A cysteine, flanked by a histidine and a phenylalanine, sits in the middle of the site where a 92-residue minibinder is modelled against its target, a helix-turn-helix domain-containing protein from Bacteroidota. Every structure here is computed, and every effect comes from a prediction of interface quality, not from a measurement.

The target: MNKPTLRKNEIAEQYLTFLDRHIDDVIKGNEQEFFSIKHIASTLAVSHTHFTDTIKKVLGKHPCFFYDEKIIEKAKEMLGEKDMQPSVVAKKLTYDPSNFSKFFKKWTGETPGMYKLHFQQV

The starting binder: DEEFDEDLDEAIAYFLELGQGMFFKNLAELVADRAKELSSDEEKEEFLNSVYERFLEAAGGDEREARKALREVLTSIAEENGLSPFLELYAN

Folding the sequences together gives this model.
């Protein structure tokens, strides 16, 4: 029952699962920085080029897209927490605050501060 | 090589659109890895000028944006890769 695409689907699933755990490890301080795509591909025993082509084929976008998307999703979650200031969120994601603000705004259309205001209530 | 150029152009486009996310980190790594293959300052400068020209094209001819963007990439990798002397070439 092994199809030619089974290994490619497995690589994509392993990547997405790894991303969820890895991003949490960075936020918790268990990891000092986000791993590069080249490094992640290496841990899956595939070349950087083969990895990129596989993710594009299986998931439809460059691997960095899903990485950035998941980082932004976590940033949104943290910004929604009552006592989580944008500068603290940036630090947990290993960003300088101004670079984080630009990155977040490019992805979401607004600064982290403006995004947080949407969650504040009375 | 054609594959490298395509990868470089894609990474540049996403960095300019989305900022310093993982596309930026990927772009920085592509530049650093290629620069490591070059033995002379002249070859490295020639390569970095070619990267600048690709930034310029992607930025619609905006020289200030292109220089700023390339400086961001170089700043992230310069110390570890011996590229600090080249930062001045793209100042302003």
């Amino acid at each position: 029952m092994n199809k030619p695409t089974l290994r490619k689907n497995e690589i994509a699933e392993q990547y997405l699962t790894f991303l969820d755990r890895h991003i949490d490890d960075v936020i918790k301080g268990n990891e000092q920085e986000f791993f590069s795509i080249k490094h992640i591909a290496s841990t899956l025993a595939v070349s950087h080029t083969h990895f990129t082509d596989t993710i594009k084929k299986v998931l439809g976008k460059h691997p960095c897209f899903f990485y950035d998307e998941k980082i932004i999703e976590k940033a949104k979650e943290m910004l929604g927490e009552k006592d989580m200031q944008p500068s603290v969120v940036a630090k947990k994601l290993t960003y300088d605050p101004s670079n984080f603000s630009k990155f977040f705004k490019k992805w979401t259309g607004e600064t982290p501060g403006m995004y947080k205001l949407h969650f504040q209530q009375v | 090589d054609e594959e490298f150029d395509e990868d470089l152009d894609e990474a540049i486009a996403y960095f300019l659109e989305l900022g310093q996310g993982m596309f930026f980190k990927n772009l920085a790594e592509l530049v650093a890895d290629r620069a490591k293959e070059l033995s002379s300052d002249e070859e490295k400068e020639e390569f970095l000028n070619s990267v600048y020209e690709r930034f310029l094209e992607a930025a619609g001819g905006d020289e200030r944006e292109a220089r700023k963007a390339l400086r961001e990439v170089l700043t992230s990798i310069a110390e570890e890769n011996g590229l600090s002397p080249f930062l001045e070439l793209y100042a302003n």

That cysteine is the target's C64. Mutations are always in the binder, and the residues they contact belong to the target. Each round starts from the best design so far, called the reference.

Q: Binder E10 forms a salt bridge with target K56, N26 rests on C64, and E29 hydrogen-bonds to S36 and leans on K38. What comes of E10->Y, N26->T and E29->N together?

A: A large predicted loss. Y10 trades its salt bridge for contact with target H62, T26 and N29 only graze the surface, and binder D33 loses its salt bridge to K38. Giving up both ion pairs may be the cost, though no single mutation can be blamed.

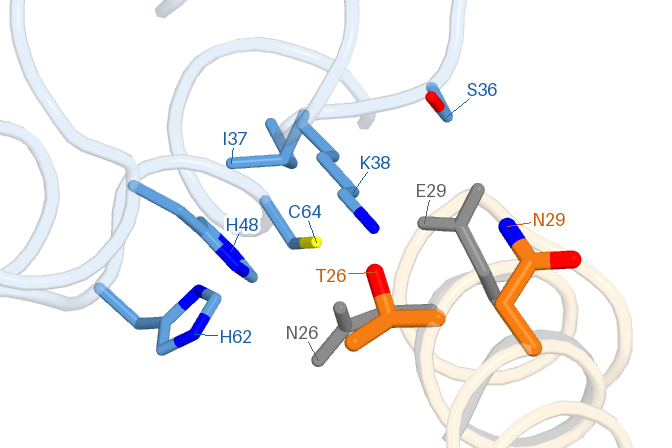
N26->T and E29->N near target S36, K38 and C64, with old side chains in gray, new ones in orange and target residues in blue. Each close-up shows one of several predicted models, with close polar atoms joined by dashes; the description keeps to bonds found in a majority of the models.

Q: G21, in the loop between the binder's first two helices, brushes target D68, Y95 and F103. What does G21->E do?

A: It ranks far worse, and the model cannot place the binder with confidence. There may be no room for a side chain here, least of all an acid beside D68, or the loop may need glycine's flexibility.

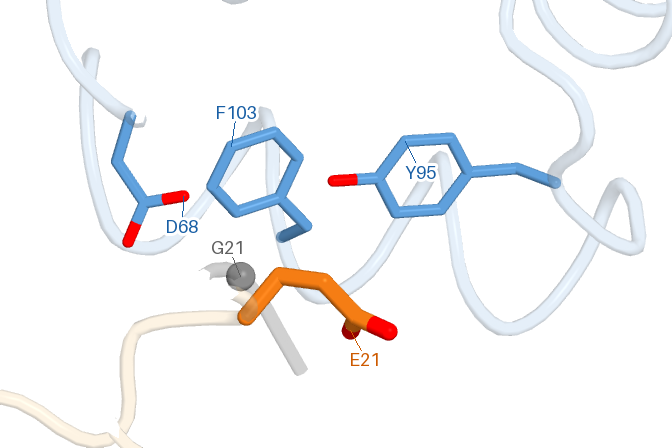
G21->E with target D68, Y95 and F103.

Q: In the binder's second helix, F23 lies against target H62, C64 and F65. How does F23->H fare?

A: It is predicted to diminish binding. H23 keeps the same neighbors and adds hydrogen bonds to the F65 backbone and, through its own backbone, to D68. These apparently do not make up for a smaller, more polar ring on a largely nonpolar patch.

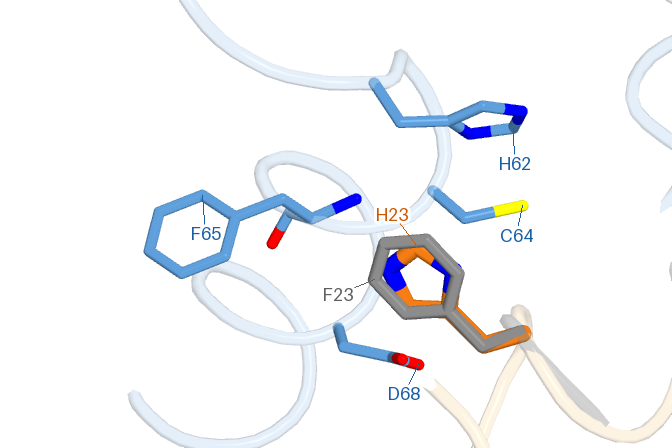
F23->H with target H62, C64, F65 and D68.

Q: One turn along that helix, N26 touches only target C64. What about N26->E?

A: It comes out ahead in the prediction and becomes the reference. E26 spreads over target I37, H62 and C64 and hydrogen-bonds to H48, while binder K25 settles against S36. The longer side chain probably helps by laying its carbons along the surface and bringing a carboxylate to the histidine.

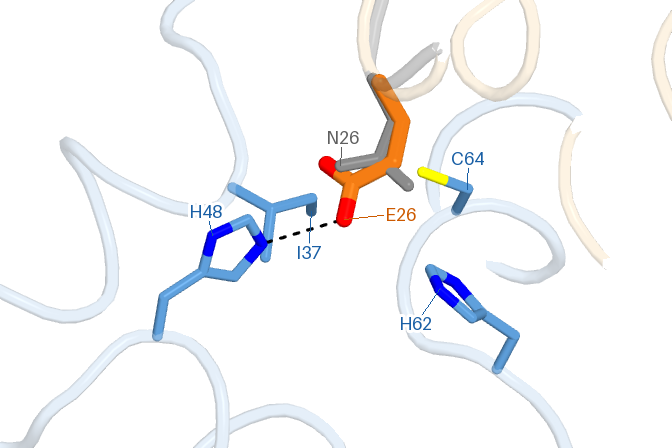
N26->E with target I37, H48, H62 and C64.

Q: Binder Q20 hydrogen-bonds to target N99 and, by its backbone, to Y95. M22 nestles among F34, C64, Y67, D68 and I71, with F23 on the neighboring patch. What follows from Q20->I, M22->G and F23->H?

A: The variant falls far behind in the prediction, with no reliable placement on the target. Removing the methionine side chain plausibly leaves a hollow, but H23 is already unfavorable alone and I20 may contribute too.

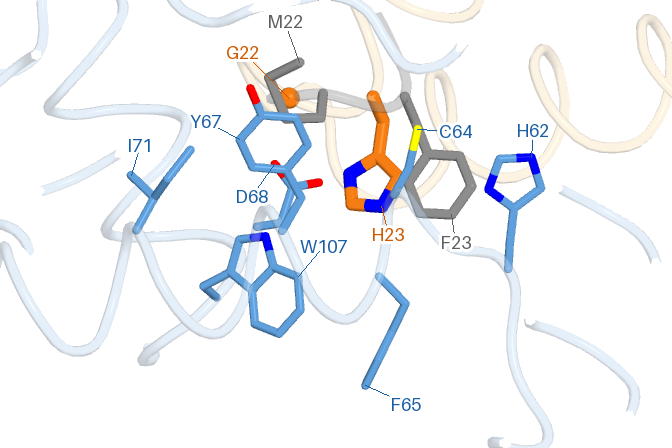
M22->G and F23->H, with the variant overlaid on the earlier design's pose, near target C64, F65, Y67 and I71.

Q: Binder E26 covers target I37, H62 and C64 and bonds to H48. What happens with E26->Q, similar in size but uncharged?

A: It ranks worse. Q26 touches only C64, as the original asparagine does. Length alone therefore seems insufficient, and the negative charge is probably what holds the side chain against H48.

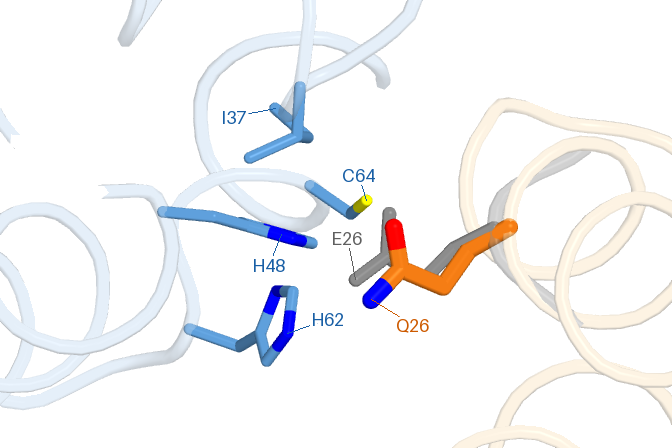
E26->Q with target I37, H48, H62 and C64.

Q: M22 starts the binder's second helix, reaching into the pocket lined by target F34, C64, Y67, D68 and I71. How does M22->L compare?

A: It is predicted to destabilize the complex severely. L22 keeps C64, Y67 and the backbone bond to D68, but misses F34 and I71. Both residues are hydrophobic, so shape is the likely difference: slender, flexible methionine reaches where shorter, branched leucine cannot.

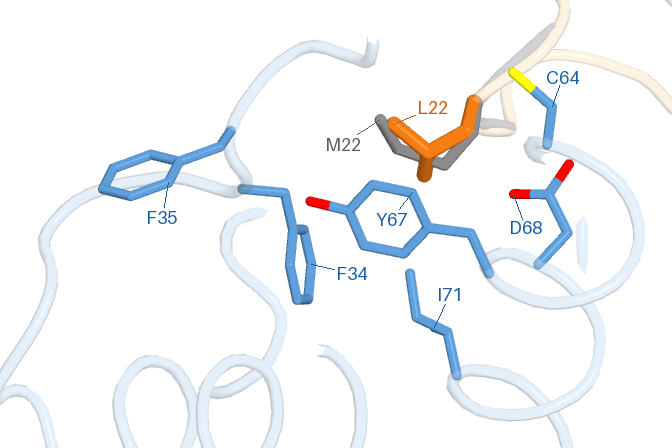
M22->L with target F34, C64, Y67, D68 and I71.

Q: Binder E3 hydrogen-bonds to target T49 and lies near the like-charged D53. Q20 bonds to Y95 and N99, and F23 covers H62, C64 and F65. What is the effect of E3->K, Q20->E and F23->Y?

A: The prediction shows a loss. K3 exchanges the T49 bond for a salt bridge with D53, while E20 and Y23 keep their predecessors' partners. The contacts do not explain the decline, though burying a new charge or hydroxyl could carry a cost.

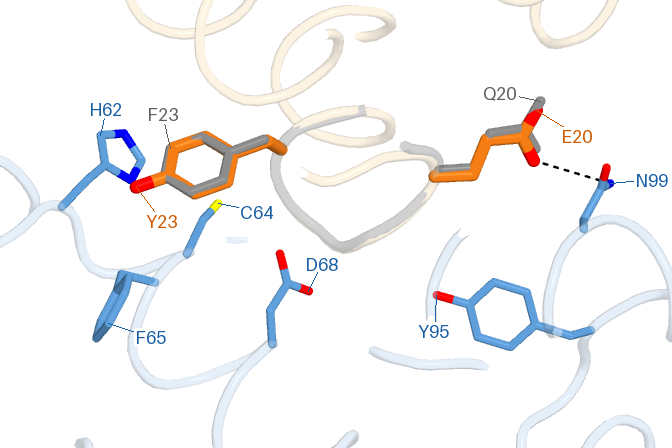
F23->Y and Q20->E with target H62, C64, F65, Y95 and N99.

Q: L18, in the binder's first helix, leans on target W107, while M22 and F23 sit around C64. Where do L18->Y, M22->G and F23->E leave the design?

A: Far behind in the prediction, and in a shifted pose. Y18 touches target F65 and W107, G22 makes a backbone bond to Y95, and E23 moves to F34. Binder L16 and Q20 lose their backbone bonds to K106 and Y95. With two hydrophobic side chains gone, the binder probably has too little to hold it in place.

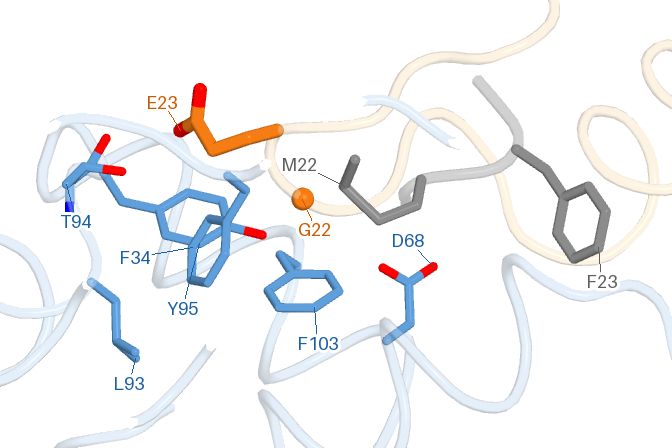
M22->G and F23->E, with the old binder overlaid on the new pose, near target F34, D68, Y95 and F103.

Q: Binder E10 pairs with target K56, M22 occupies the pocket by Y67 and I71, and E26 bonds to H48. What do E10->T, M22->R and E26->G produce?

A: A steep predicted loss, with no trustworthy pose. Arginine is long and flexible like methionine, but its charged tip is probably ill suited to a mostly nonpolar pocket. Two interface acids disappear as well, so the causes cannot be separated.

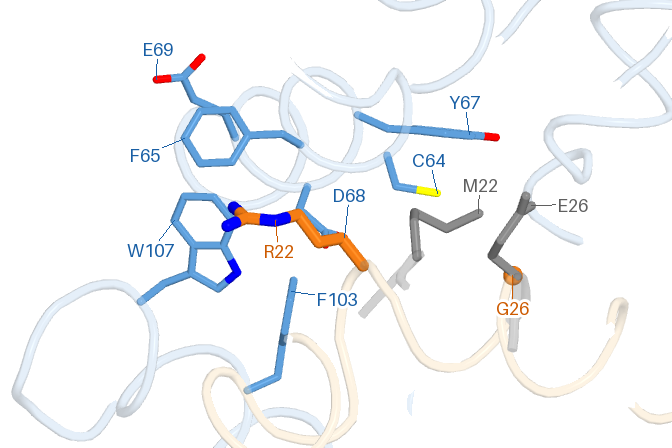
M22->R and E26->G, with the variant overlaid on the earlier design's pose, near target C64, F65, Y67 and D68.

Q: In the binder's loop, Q20 bonds to target N99 by its side chain and to Y95 by its backbone. What does Q20->P change?

A: The ranking is essentially level, and the reference stays. P20 keeps the Y95 bond and lays its ring against N99, K102 and F103. That packing seems to offset the missing N99 bond and the loss of binder L16's backbone bond to K106.

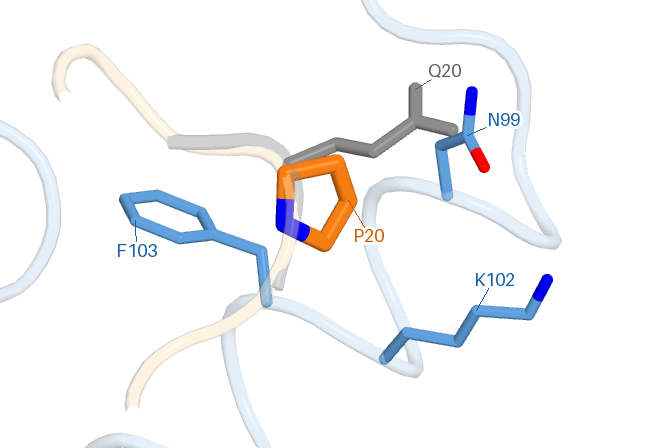
Q20->P with target N99, K102 and F103.

Q: Next door in the loop, G19 makes only glancing contact with target K106. How does G19->W turn out?

A: It is predicted to diminish binding sharply. W19 does lie against K106, but the backbone bonds from binder L16 to K106 and from Q20 to Y95 both vanish. A bulky residue in place of glycine probably distorts the turn that presents them.

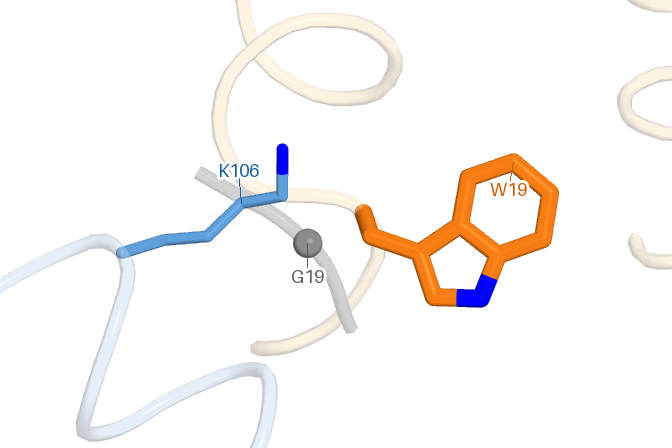
G19->W with target K106.

Q: Binder E26 points its acid at target H48 while lying across I37, H62 and C64. What if E26->K reverses the charge?

A: It comes out behind in the prediction. K26 finds a hydrogen bond to H62 but gives up H48 and the packing, and binder E29 slips off K38. As with glutamine, the result suggests that this spot prefers a long acid.

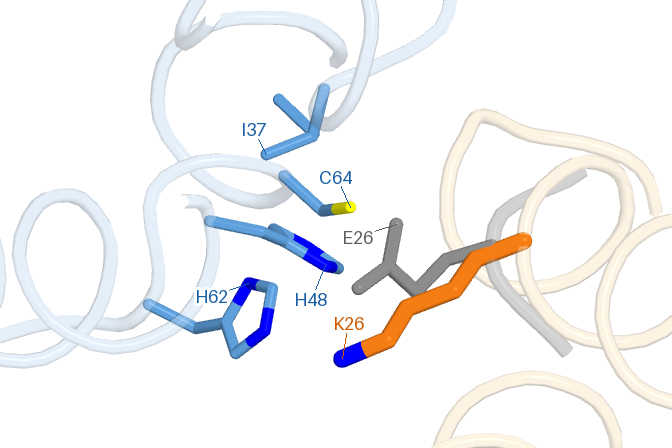
E26->K with target I37, H48, H62 and C64.

Q: Binder E3 bonds to target T49, L18 rests on W107, and F23 spans H62, C64 and F65. What do we get from E3->N, L18->E and F23->S?

A: The design ranks much worse. N3 scarcely reaches T49, E18 leaves W107, and S23 retains only C64. The backbone bonds to K106 and Y95 go too. New contacts from binder E6 and D7 around T49 apparently cannot replace the lost hydrophobic cover.

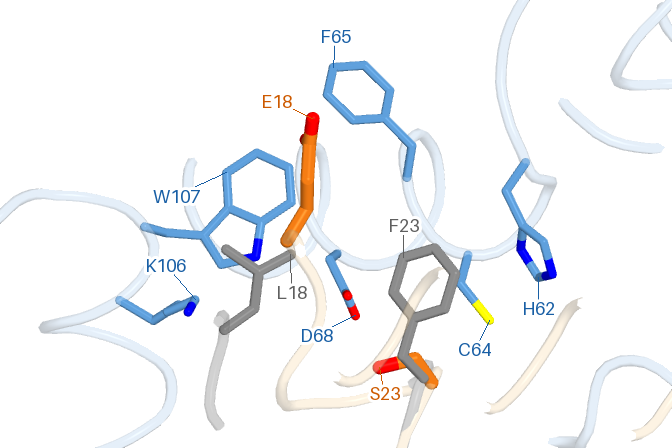
F23->S and L18->E with target H62, C64, F65, K106 and W107.

Q: Along the binder's second helix, F23 covers target H62, C64 and F65, E29 meets S36 and K38, and D33 pairs with K38. What is the verdict on F23->L, E29->T and D33->Q?

A: They are predicted to destabilize the complex. L23 misses F65, T29 and Q33 make no lasting contact, and binder E26 lets go of I37 and H48. Binder Y14 moves onto C64 and F65, perhaps compensating in part. The smaller side chain at 23 and the missing acids are both plausible causes.

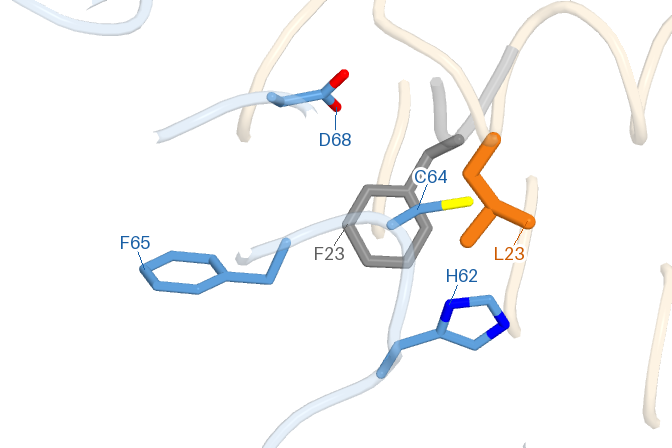
F23->L with target H62, C64, F65 and D68.

Q: R64, in the binder's fourth helix, has no persistent contact with the target. What does R64->E do?

A: The prediction hardly moves, and the reference is kept. Binder E64 is likewise clear of the target, which probably explains why its charge matters so little. Binder K25 leaves S36 at no evident cost.

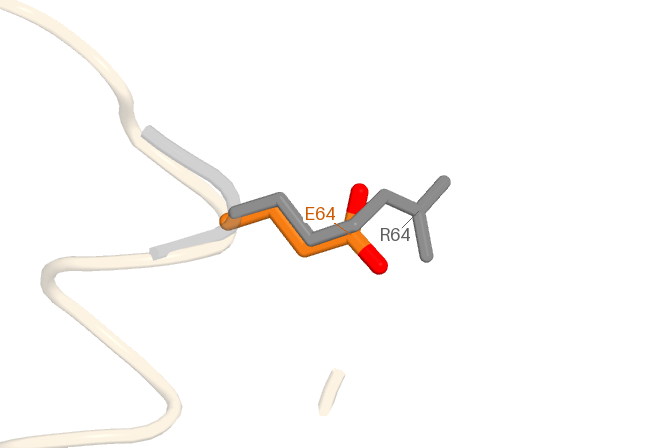
R64->E, with no target residue near enough to draw.

Q: Binder E10 and D33 form salt bridges with target K56 and K38, and Q20 bonds to Y95 and N99. How do three shorter side chains, E10->D, Q20->N and D33->A, perform?

A: They bring a large predicted loss. D10 still pairs with K56, but N20 keeps only the Y95 backbone bond, and A33 abandons K38. Unlike proline, asparagine adds no packing to replace the N99 bond. These losses may add up, though none is tested alone.

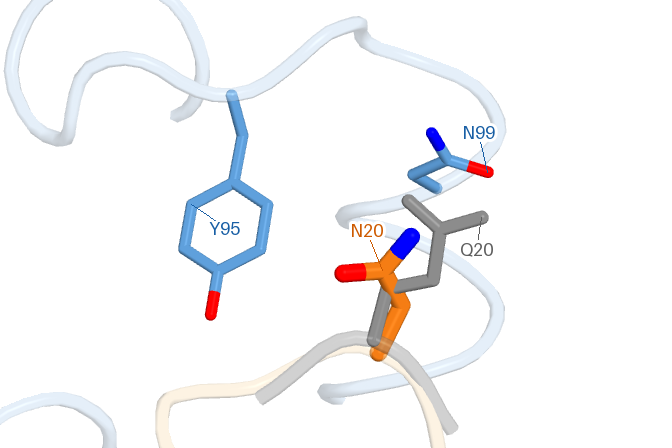
Q20->N with target Y95 and N99.

Q: E6 and A11, in the binder's first helix, have no regular target partners, while Q20 bonds to Y95 and N99. What results from E6->R, A11->L and Q20->P?

A: The combination is predicted to boost binding and becomes the reference. R6 stays clear of the target, L11 lands on H62, and P20 again packs against N99, K102 and F103. Binder F23 gains a backbone bond to D68, while K25 and E29 release S36. Since proline alone changes little, the added leucine contact is an attractive explanation, but R6 or the combination could also be responsible.

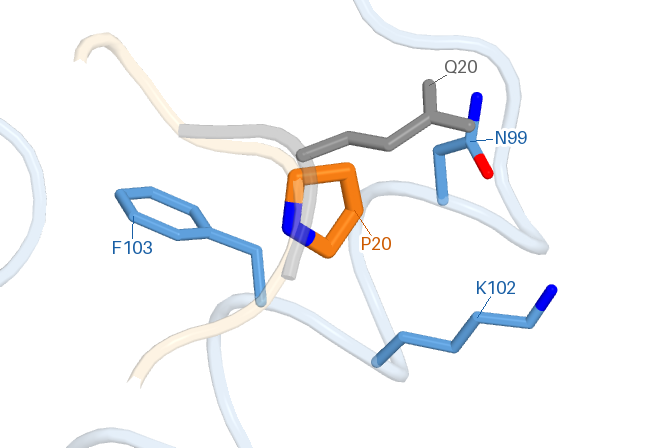
Q20->P with target N99, K102 and F103.

This design is the best overall. It carries N26->E, E6->R, A11->L and Q20->P, ranks far better than the start, and has a confidently predicted interface.

The final binder: DEEFDRDLDELIAYFLELGPGMFFKELAELVADRAKELSSDEEKEEFLNSVYERFLEAAGGDEREARKALREVLTSIAEENGLSPFLELYAN

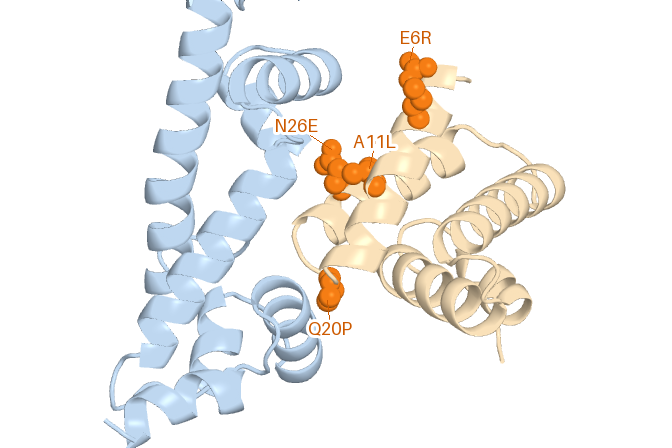
The whole final complex, with the target in pale blue, the binder in pale orange and side chains that differ from the start as orange spheres.

So what does this target want from a binder? The predictions favor a hydrophobic center around the target's C64: methionine at binder position 22 to reach F34 and I71, and phenylalanine at 23 to cover H62 and F65. Beside them, position 26 does best with glutamate, which spans I37 and H62 and bonds to H48. Leucines at 11 and 18 extend the cover to H62 and W107, though neither is tested alone.

The predictions also favor glycines at 19 and 21, in a loop whose backbone bonds to the target's Y95, with proline or glutamine at 20. At the rim, the best design keeps acids at 10, 29 and 33 facing the target's K56 and K38, though the evidence for them comes only from combined mutations.

The changes to avoid, by these predictions, are bulk in place of the loop glycines, a shorter or branched side chain at 22, a polar one at 23, and loss of the negative charge at 26. An extra hydrogen bond or salt bridge is a poor reason to disturb that central fit.